The target was ribosome-binding factor A from Weeksellaceae.

Target sequence: MEEILYELILEKLDEIKEIKFSDLDFGQLMVEVPPIGYPAILVSIDYPTTNNISRLLQEVRATIKLTIVTKAITETNSLAPKEIRSQGLEFLRLRQKVYKKLQGFGNEEFYPFERKSMRNETLRQGLKTTVIQFETSFHDDSSNS

Starting minibinder sequence: SLEEDYKELMEALAKIQKEFIAWLRKVPEKADIAKKWFDKNVRLLFKHFPQFKGKLDEAIKALIKAGEEIASQ

Predicted starting complex, target first:
């Protein structure tokens, strides 16, 4: 189920042409020269909660963290010419596309994705970083997998 | 006992149906997918209750219909 969930997320992200690179998040942004292309999305999936439905069937809740990374190309301040400022703000449009692509997405295995948070993070100078958190769930059969 | 198994089964079905109703209310345009999700998960549940498998198809149909009626309110 975990590999299937990651592959489904990649399929949805591949539908967004502006995204040049996607990978699991294993700390690429902490390296001096991150081995990624831009704009990028790094995917982290955690399973903070499980609940028993019956003797051998569990509901598994998945938290999906998408880290959207763009280079700071142009000025966004109030003094910049409007055309230059609009180019610098394209990351806002990109993160909205990611939200719309995943919000309400579900299939026979996974309950519809629901955004839980969206926040900016300033982890590195020269990069614009947004973290979007979604929740979904699936049922796990522990008797014979 | 058979009675304890039935009670556990019915409680589990109610949990899955509650999520199905919530899906129909939140994402009504994907109701066909929601029904497939419901069907699959109810069948997964009945794997652990083989003594009630003869009622499986009837239960799925009835619970889908009931869930659609509840979600439409």
């Amino acid at each position: 189920m975990e590999e299937i969930l990651y592959e489904l997320i990649l399929e949805k992200l591949d539908e967004i042409k502006e995204i040049k690179f996607s990978d699991l998040d294993f700390g690429q942004l902490m390296v001096e020269v991150p081995p990624i292309g831009y704009p990028a999305i790094l995917v982290s999936i955690d399973y903070p909660t499980t609940n028993n439905i019956s003797r051998l069937l569990q509901e598994v809740r998945a938290t999906i963290k998408l880290t959207i990374v763009t280079k700071a190309i142009t000025e966004t301040n109030s003094l910049a010419p409007k055309e230059i400022r609009s180019q610098g703000l394209e990351f806002l449009r990109l993160r909205q596309k990611v939200y719309k692509k995943l919000q309400g997405f579900g299939n026979e295995e996974f309950y519809p994705f629901e955004r839980k948070s969206m926040r900016n993070e300033t982890l590195r100078q020269g990069l614009k970083t947004t973290v979007i958190q979604f929740e979904t769930s699936f049922h796990d059969d522990s008797s014979n997998s | 006992s058979l009675e304890e198994d039935y009670k556990e089964l019915m409680e589990a079905l109610a949990k899955i149906q509650k999520e199905f109703i919530a899906w129909l209310r939140k994402v009504p345009e994907k109701a066909d997918i929601a029904k497939k999700w419901f069907d699959k998960n109810v069948r997964l549940l009945f794997k652990h209750f083989p003594q009630f498998k003869g009622k499986l198809d009837e239960a799925i149909k009835a619970l889908i219909k009931a869930g659609e009626e509840i979600a439409s309110q």

Every structure and outcome described here is a computed prediction, plausible but untested by experiment.

The first candidate carried leucine in place of Ala22, in the binder's first helix, and its predicted binding paralleled that of the starting design. Alanine only grazed the target's Tyr111, and the larger leucine did no more. A contact appeared elsewhere, between binder His48 and target Ser143, without evident benefit. The starting design remained the reference, the design on which new substitutions were made and against which they were judged.

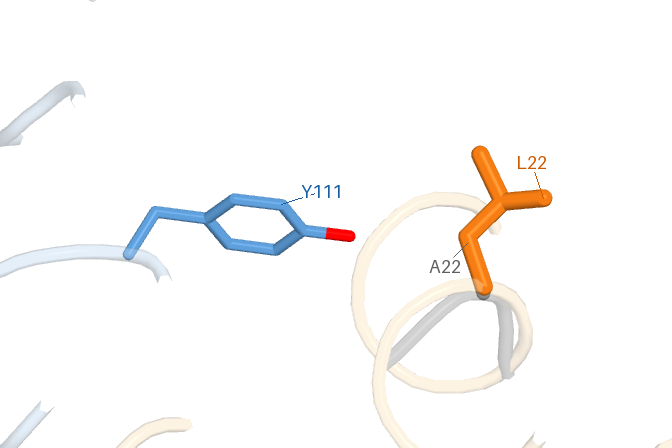
Leucine in place of binder Ala22 beside target Tyr111, with the old side chain in gray, the new one in orange and the target residue in blue. Each close-up shows one of several predicted models, with close polar atoms joined by dashes; the text goes by what most predictions agree on, which may be fewer bonds.

With lysine in place of Leu45, in the binder's second helix, predicted binding was far weaker than for the reference. Leu45 had rested against the target's Leu57, a pairing of two nonpolar side chains. The lysine variant could not be placed on the target with confidence, so its contacts were unknown, but the cost of burying a charge is a plausible explanation. Leucine was kept.

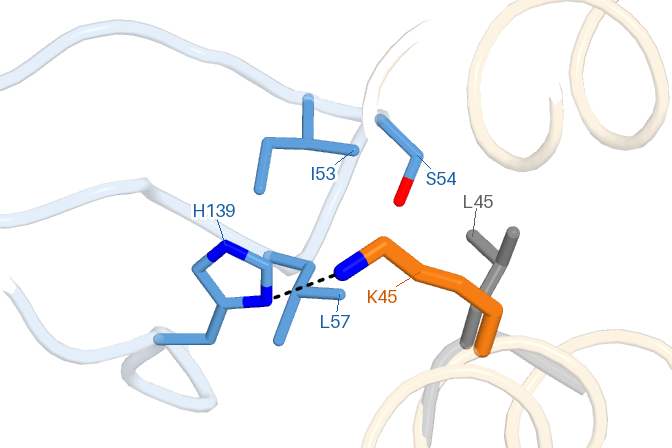
Lysine in place of binder Leu45, with target Ile53, Ser54, Leu57 and His139.

Leucine in place of Phe49, in a binder loop, sent predicted binding down. Phenylalanine had lain against the target's Ser54 and Arg55, whereas leucine found no lasting contact. Binder Ile16 also lost its packing against target Ile53 and His139, suggesting that the aromatic ring helped seat the first helix. The substitution was dropped.

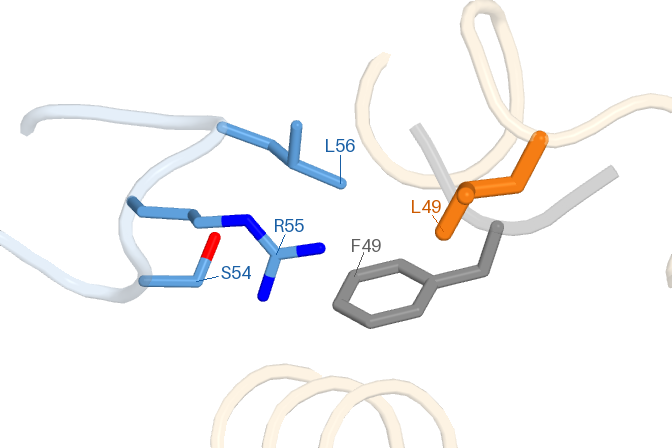
Leucine in place of binder Phe49, with target Ser54, Arg55 and Leu56.

The candidate with arginine in place of Lys40, in the binder's second helix, outperformed the reference in predicted binding. Both residues lay against the target's Glu108 and Glu109 and formed a salt bridge with Glu109. Arginine's broad, positively charged guanidinium group suits such an acidic loop, but the unchanged contacts did not explain the gain. This candidate became the reference.

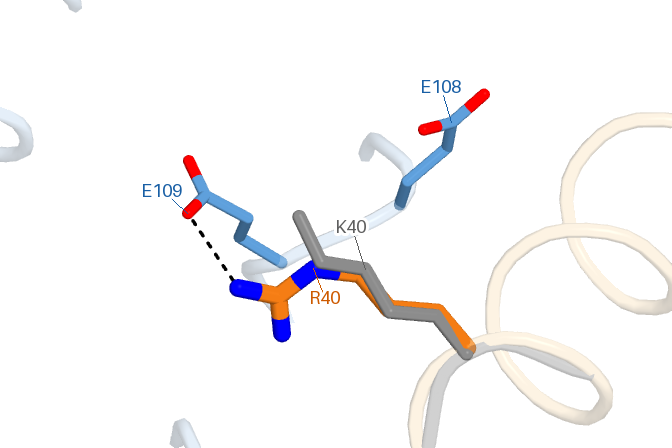
Arginine in place of binder Lys40, with target Glu108 and Glu109.

With asparagine in place of the binder's new Arg40, modelled binding was about the same as for the reference. The short, neutral side chain gave up the packing and the salt bridge, and instead made a hydrogen bond to the backbone of target Glu108. A positive charge therefore seemed dispensable here, perhaps because the acidic loop could be held in more than one way. Arg40 stayed.

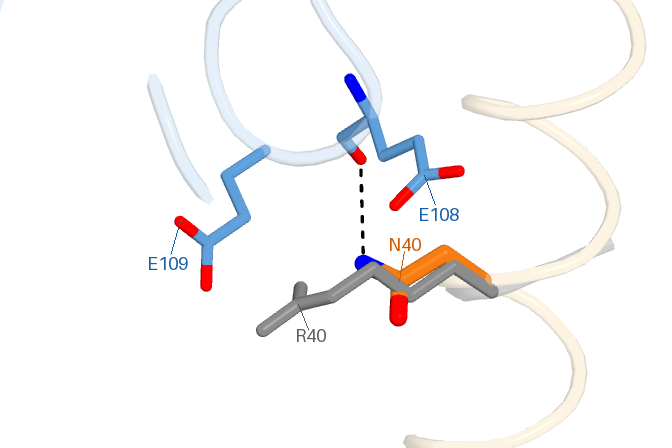
Asparagine in place of binder Arg40, with target Glu108 and Glu109.

Valine in place of Ile33, in the binder's second helix, left predicted binding about where it was. Both branched side chains packed against the target's Asn107, so isoleucine's extra carbon appeared to add little. The reference kept isoleucine.

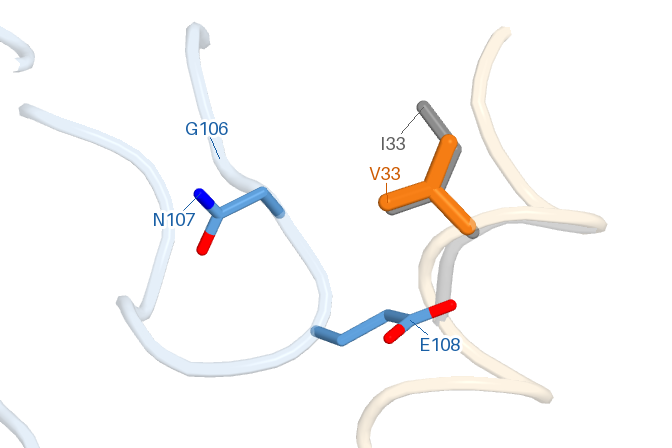
Valine in place of binder Ile33, with target Gly106, Asn107 and Glu108.

The candidate with aspartate in place of Glu19, in the binder's first helix, roughly matched the reference in computed binding. Glutamate had made a backbone hydrogen bond to the target's Tyr111 while holding its negative charge close to the target's Glu59. Aspartate kept that bond and added packing against Tyr111, but it too sat near Glu59. Shortening the side chain presumably left the repulsion unresolved, and the substitution was not adopted.

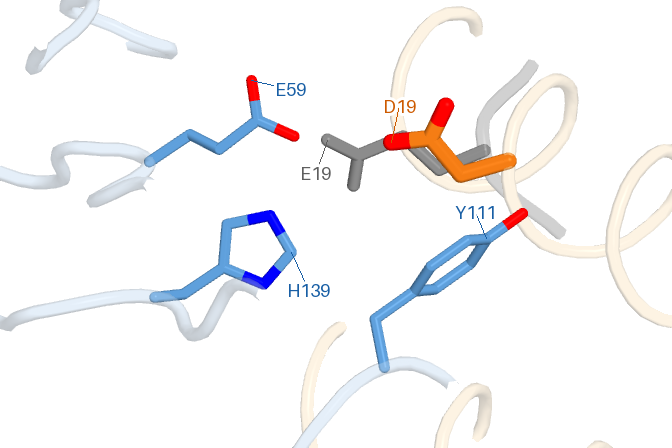
Aspartate in place of binder Glu19, with target Glu59, Tyr111 and His139.

With glycine in place of Ala12, in the binder's first helix, expected binding was much the same as for the reference. Alanine's methyl group had rested on Ile53, in a strand of the target, and glycine only brushed that residue. This small nonpolar contact seemed to be worth little on its own. Alanine was retained.

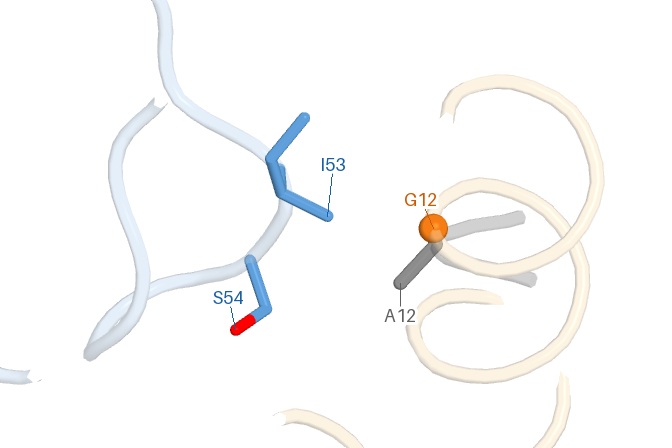
Glycine in place of binder Ala12, with target Ile53 and Ser54.

Isoleucine in place of Lys15, also in the binder's first helix, left predicted binding essentially unchanged. Lysine had formed a hydrogen bond to the backbone of target Asn52 and lain along target Ile53. Isoleucine kept only the Ile53 contact, which the neighboring binder residue Ile16 now lost. Its own nonpolar packing may have offset those losses, but the reference kept lysine.

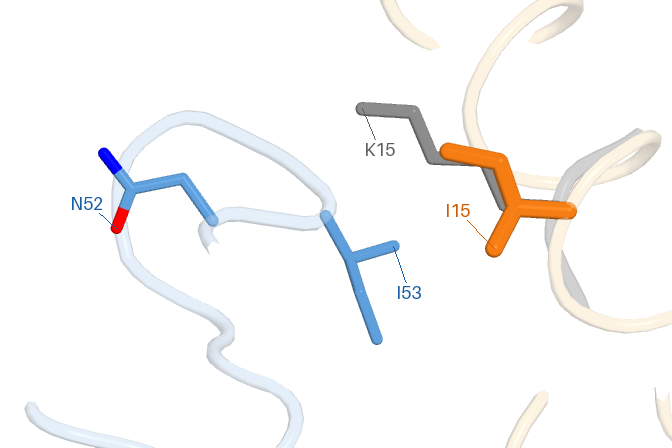
Isoleucine in place of binder Lys15, with target Asn52 and Ile53.

The candidate with tyrosine in place of Leu44, in the binder's second helix, fell far short of the reference in predicted binding. Leucine had made only light contact with the target's Leu57, His139 and Asp141. Tyrosine skimmed Asp141 alone, and the salt bridge from binder Lys47 to Asp141 disappeared. The longer, rigid ring probably fitted poorly and disturbed its surroundings, a reminder that light contact need not mean spare room. Leu44 stayed.

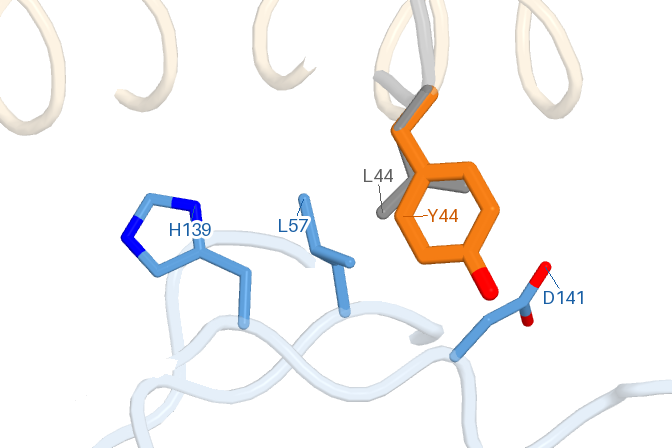
Tyrosine in place of binder Leu44, with target Leu57, His139 and Asp141.

With valine in place of Ile16, in the binder's first helix, modelled binding was close to that of the reference. Isoleucine had reached both Ile53 and His139 on the target. Valine reached only His139, and binder Lys15 also slipped off Ile53. Some thinning of the packing around Ile53 thus appeared tolerable, though it offered no advantage and was not carried forward.

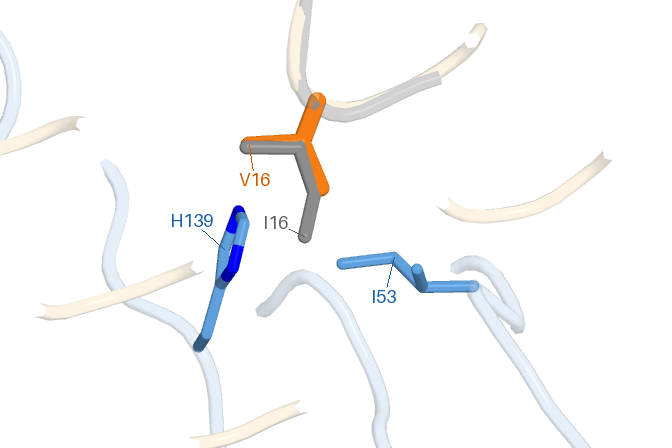
Valine in place of binder Ile16, with target Ile53 and His139.

Alanine in place of Trp23, in the binder's first helix, lowered predicted binding. Tryptophan had spread across Gly106, Tyr111 and Pro112 in a target loop. Alanine preserved the backbone hydrogen bond to Tyr111 and still touched Tyr111 and Pro112, but no longer reached Gly106. Nearby, binder Val27 shifted from target Pro112 to Gly104, binder Lys30 exchanged its hydrogen bond to the Gly104 backbone for packing, and binder Lys26 gained packing against target Glu114. These adjustments apparently could not replace the broad indole ring, and tryptophan was kept.

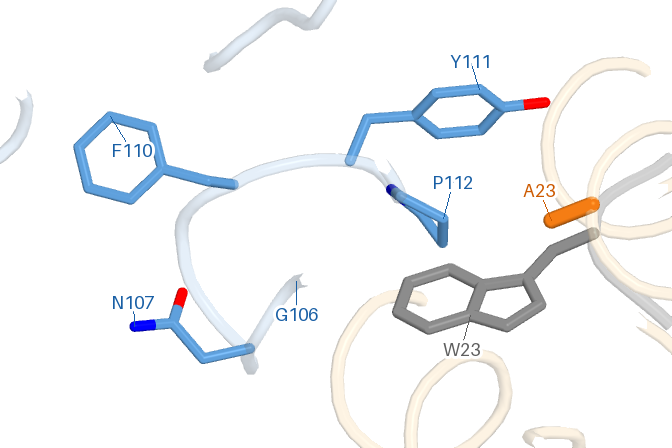
Alanine in place of binder Trp23, with target Gly106, Asn107, Phe110, Tyr111 and Pro112.

The candidate with valine in place of His48, in the binder's second helix, paralleled the reference in computed binding. Histidine had contacted the target's Leu56 and Ser143 and made a hydrogen bond to its Asp141. Valine lay against target Arg55 and Leu56 instead, while binder Phe49 gained contact with Arg55 and binder Lys47 lost its salt bridge to Asp141. New packing may have balanced the lost polar contacts. The result also suggested that losing this salt bridge was not enough to explain the large drop with tyrosine at position 44. His48 remained.

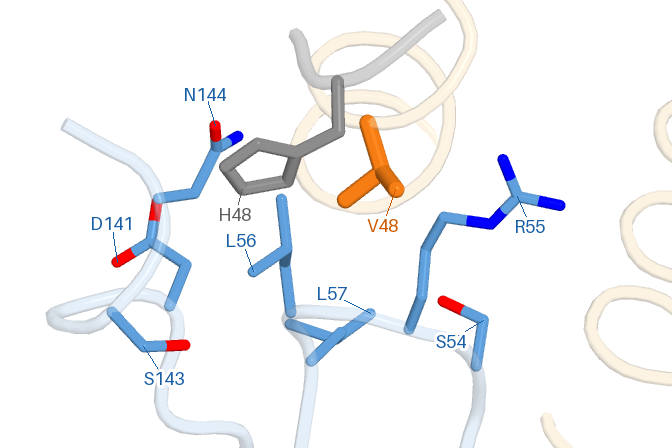
Valine in place of binder His48, with target residues including Arg55, Leu56, Asp141 and Ser143.

With glutamine in place of the binder's Glu19, predicted binding was stronger than for the reference. Glutamine has nearly the shape of glutamate, but its amide is neutral and can donate hydrogen bonds. Where a negative charge had faced the target's Glu59, there were now hydrogen bonds to both Glu59 and target His139. The backbone bond to target Tyr111 persisted, with some added packing. Since aspartate had gained that packing too without benefit, the likelier cause was the exchange of repulsion for hydrogen bonding. This candidate, carrying Gln19 and Arg40, became the reference.

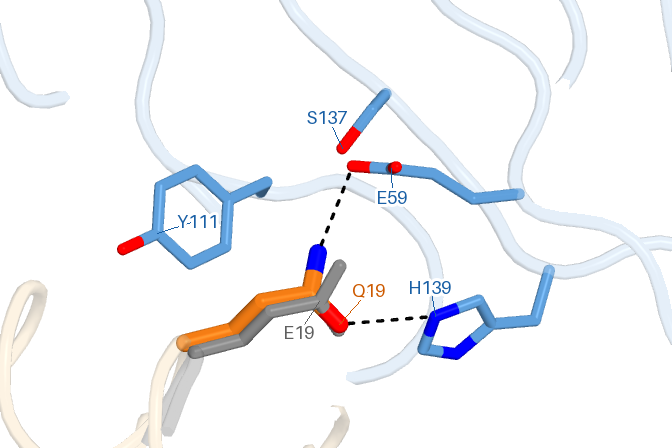
Glutamine in place of binder Glu19, with target Glu59, Tyr111, Ser137 and His139.

Arginine in place of Lys36, in the binder's second helix, held predicted binding about level. It kept lysine's packing against the target's Glu108 and added a salt bridge to the same residue. Charge pairs on a protein surface often gain little over the interactions with water that they replace, which may have been the case here. The reference kept Lys36.

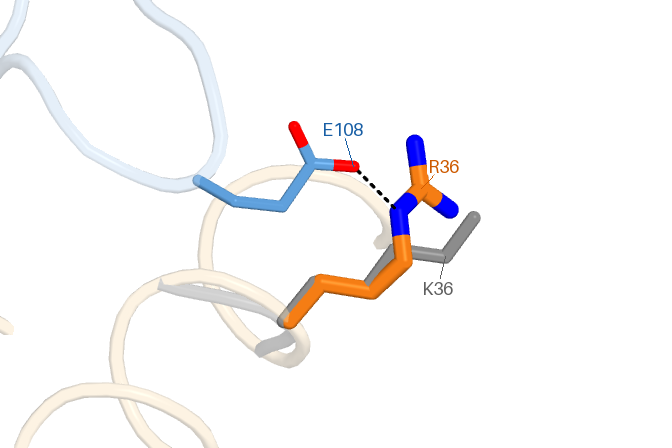
Arginine in place of binder Lys36, with target Glu108.

The candidate with leucine in place of the binder's Lys15 underperformed the reference in modelled binding. Leucine lost both the hydrogen bond to the backbone of target Asn52 and the packing against target Ile53, and settled on nothing else. Isoleucine, tried on an earlier reference, had kept the Ile53 contact and been tolerated, so side-chain shape seemed a likelier problem than the loss of charge. Lysine stayed.

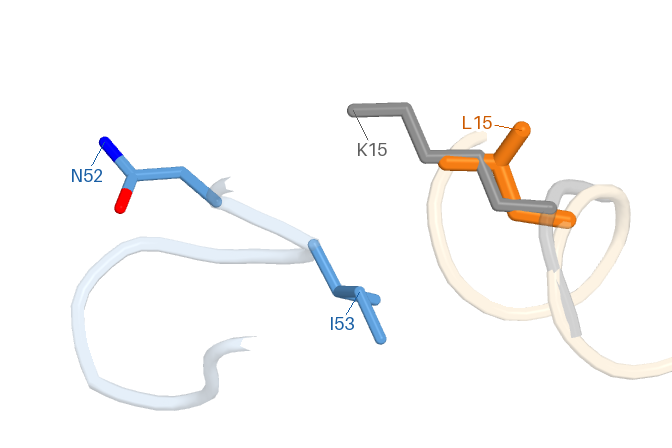
Leucine in place of binder Lys15, with target Asn52 and Ile53.

Phenylalanine in place of Lys26, at the end of the binder's first helix, raised predicted binding. Lysine had formed a salt bridge with the target's Glu114, whereas phenylalanine lay against the target's Gly104, Pro112 and Glu114. An exposed glycine backbone, a proline ring and the carbon stem of a glutamate all offer surfaces on which an aromatic ring can rest, and covering them probably outweighed the lost charge pair. Phe26 joined Gln19 and Arg40 in the reference.

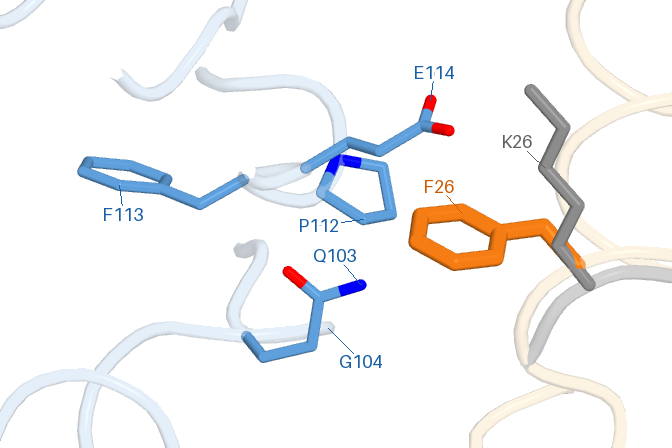
Phenylalanine in place of binder Lys26, with target Gln103, Gly104, Pro112, Phe113 and Glu114.

With tryptophan in place of the binder's Ala12, predicted binding was far weaker than for the reference. Alanine had touched only target Ile53, while tryptophan also reached target Asn51 and Glu59. Binder Gln19, Leu44 and His48 gained packing as well, against target Tyr111, His139 and Leu57 respectively. However, binder Asp5 lost its salt bridge to target Arg55, and binder Glu8 lost both its contact with target Ser54 and its hydrogen bond to the Arg55 backbone. The bulky ring may have wedged the start of the first helix away from the target, which would fit the tolerance for glycine at this position. The substitution was rejected.

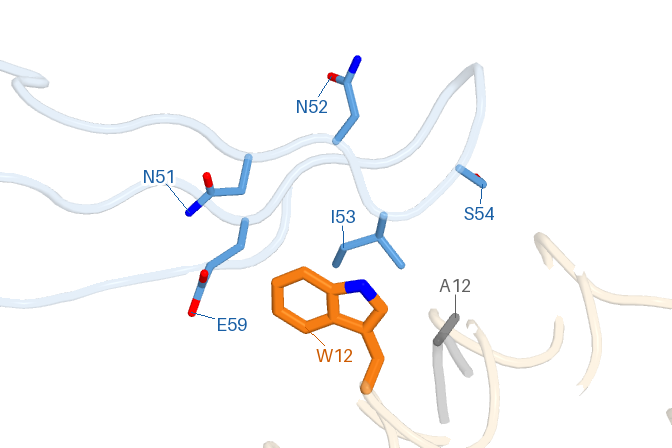
Tryptophan in place of binder Ala12, with target Asn51, Asn52, Ile53, Ser54 and Glu59.

The best design overall carried glutamine in place of Glu19, phenylalanine in place of Lys26 and arginine in place of Lys40. Its predicted binding was far better than that of the starting design, and its interface was modelled with confidence.

Final minibinder sequence: SLEEDYKELMEALAKIQKQFIAWLRFVPEKADIAKKWFDRNVRLLFKHFPQFKGKLDEAIKALIKAGEEIASQ

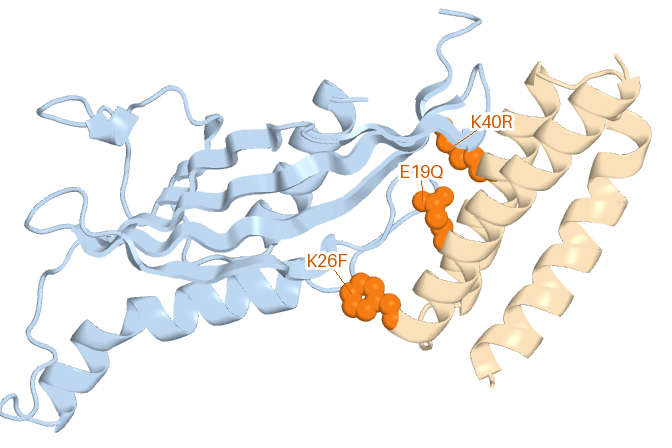
The whole final complex, with the target in pale blue, the binder in pale orange and the substituted side chains Gln19, Phe26 and Arg40 as orange spheres.

Taken together, the predictions favored a binder that covered the target's loop from Gly104 to Pro112 with large aromatic side chains, tryptophan at binder position 23 and phenylalanine at 26. At position 19 they favored a neutral amide able to form hydrogen bonds with target Glu59 and His139. Facing target Glu108 and Glu109, arginine was preferred to lysine at position 40, although asparagine served about as well as arginine. Along the target's stretch from Asn52 to Leu57, the favored binder had leucines at 44 and 45, phenylalanine at 49, a small residue at 12, and a side chain at 15 that stayed in contact with target Ile53. Binder positions 16, 22, 33, 36 and 48 accepted the substitutions tried with little predicted effect.

The predictions argued against an acidic side chain at binder position 19, lysine at 45, bulky aromatic rings at 12 or 44, leucine at 15, and trading away the aromatic rings at 23 or 49. Added contacts did not reliably help, and they appeared most useful where a side chain suited the local target surface without dislodging its neighbors.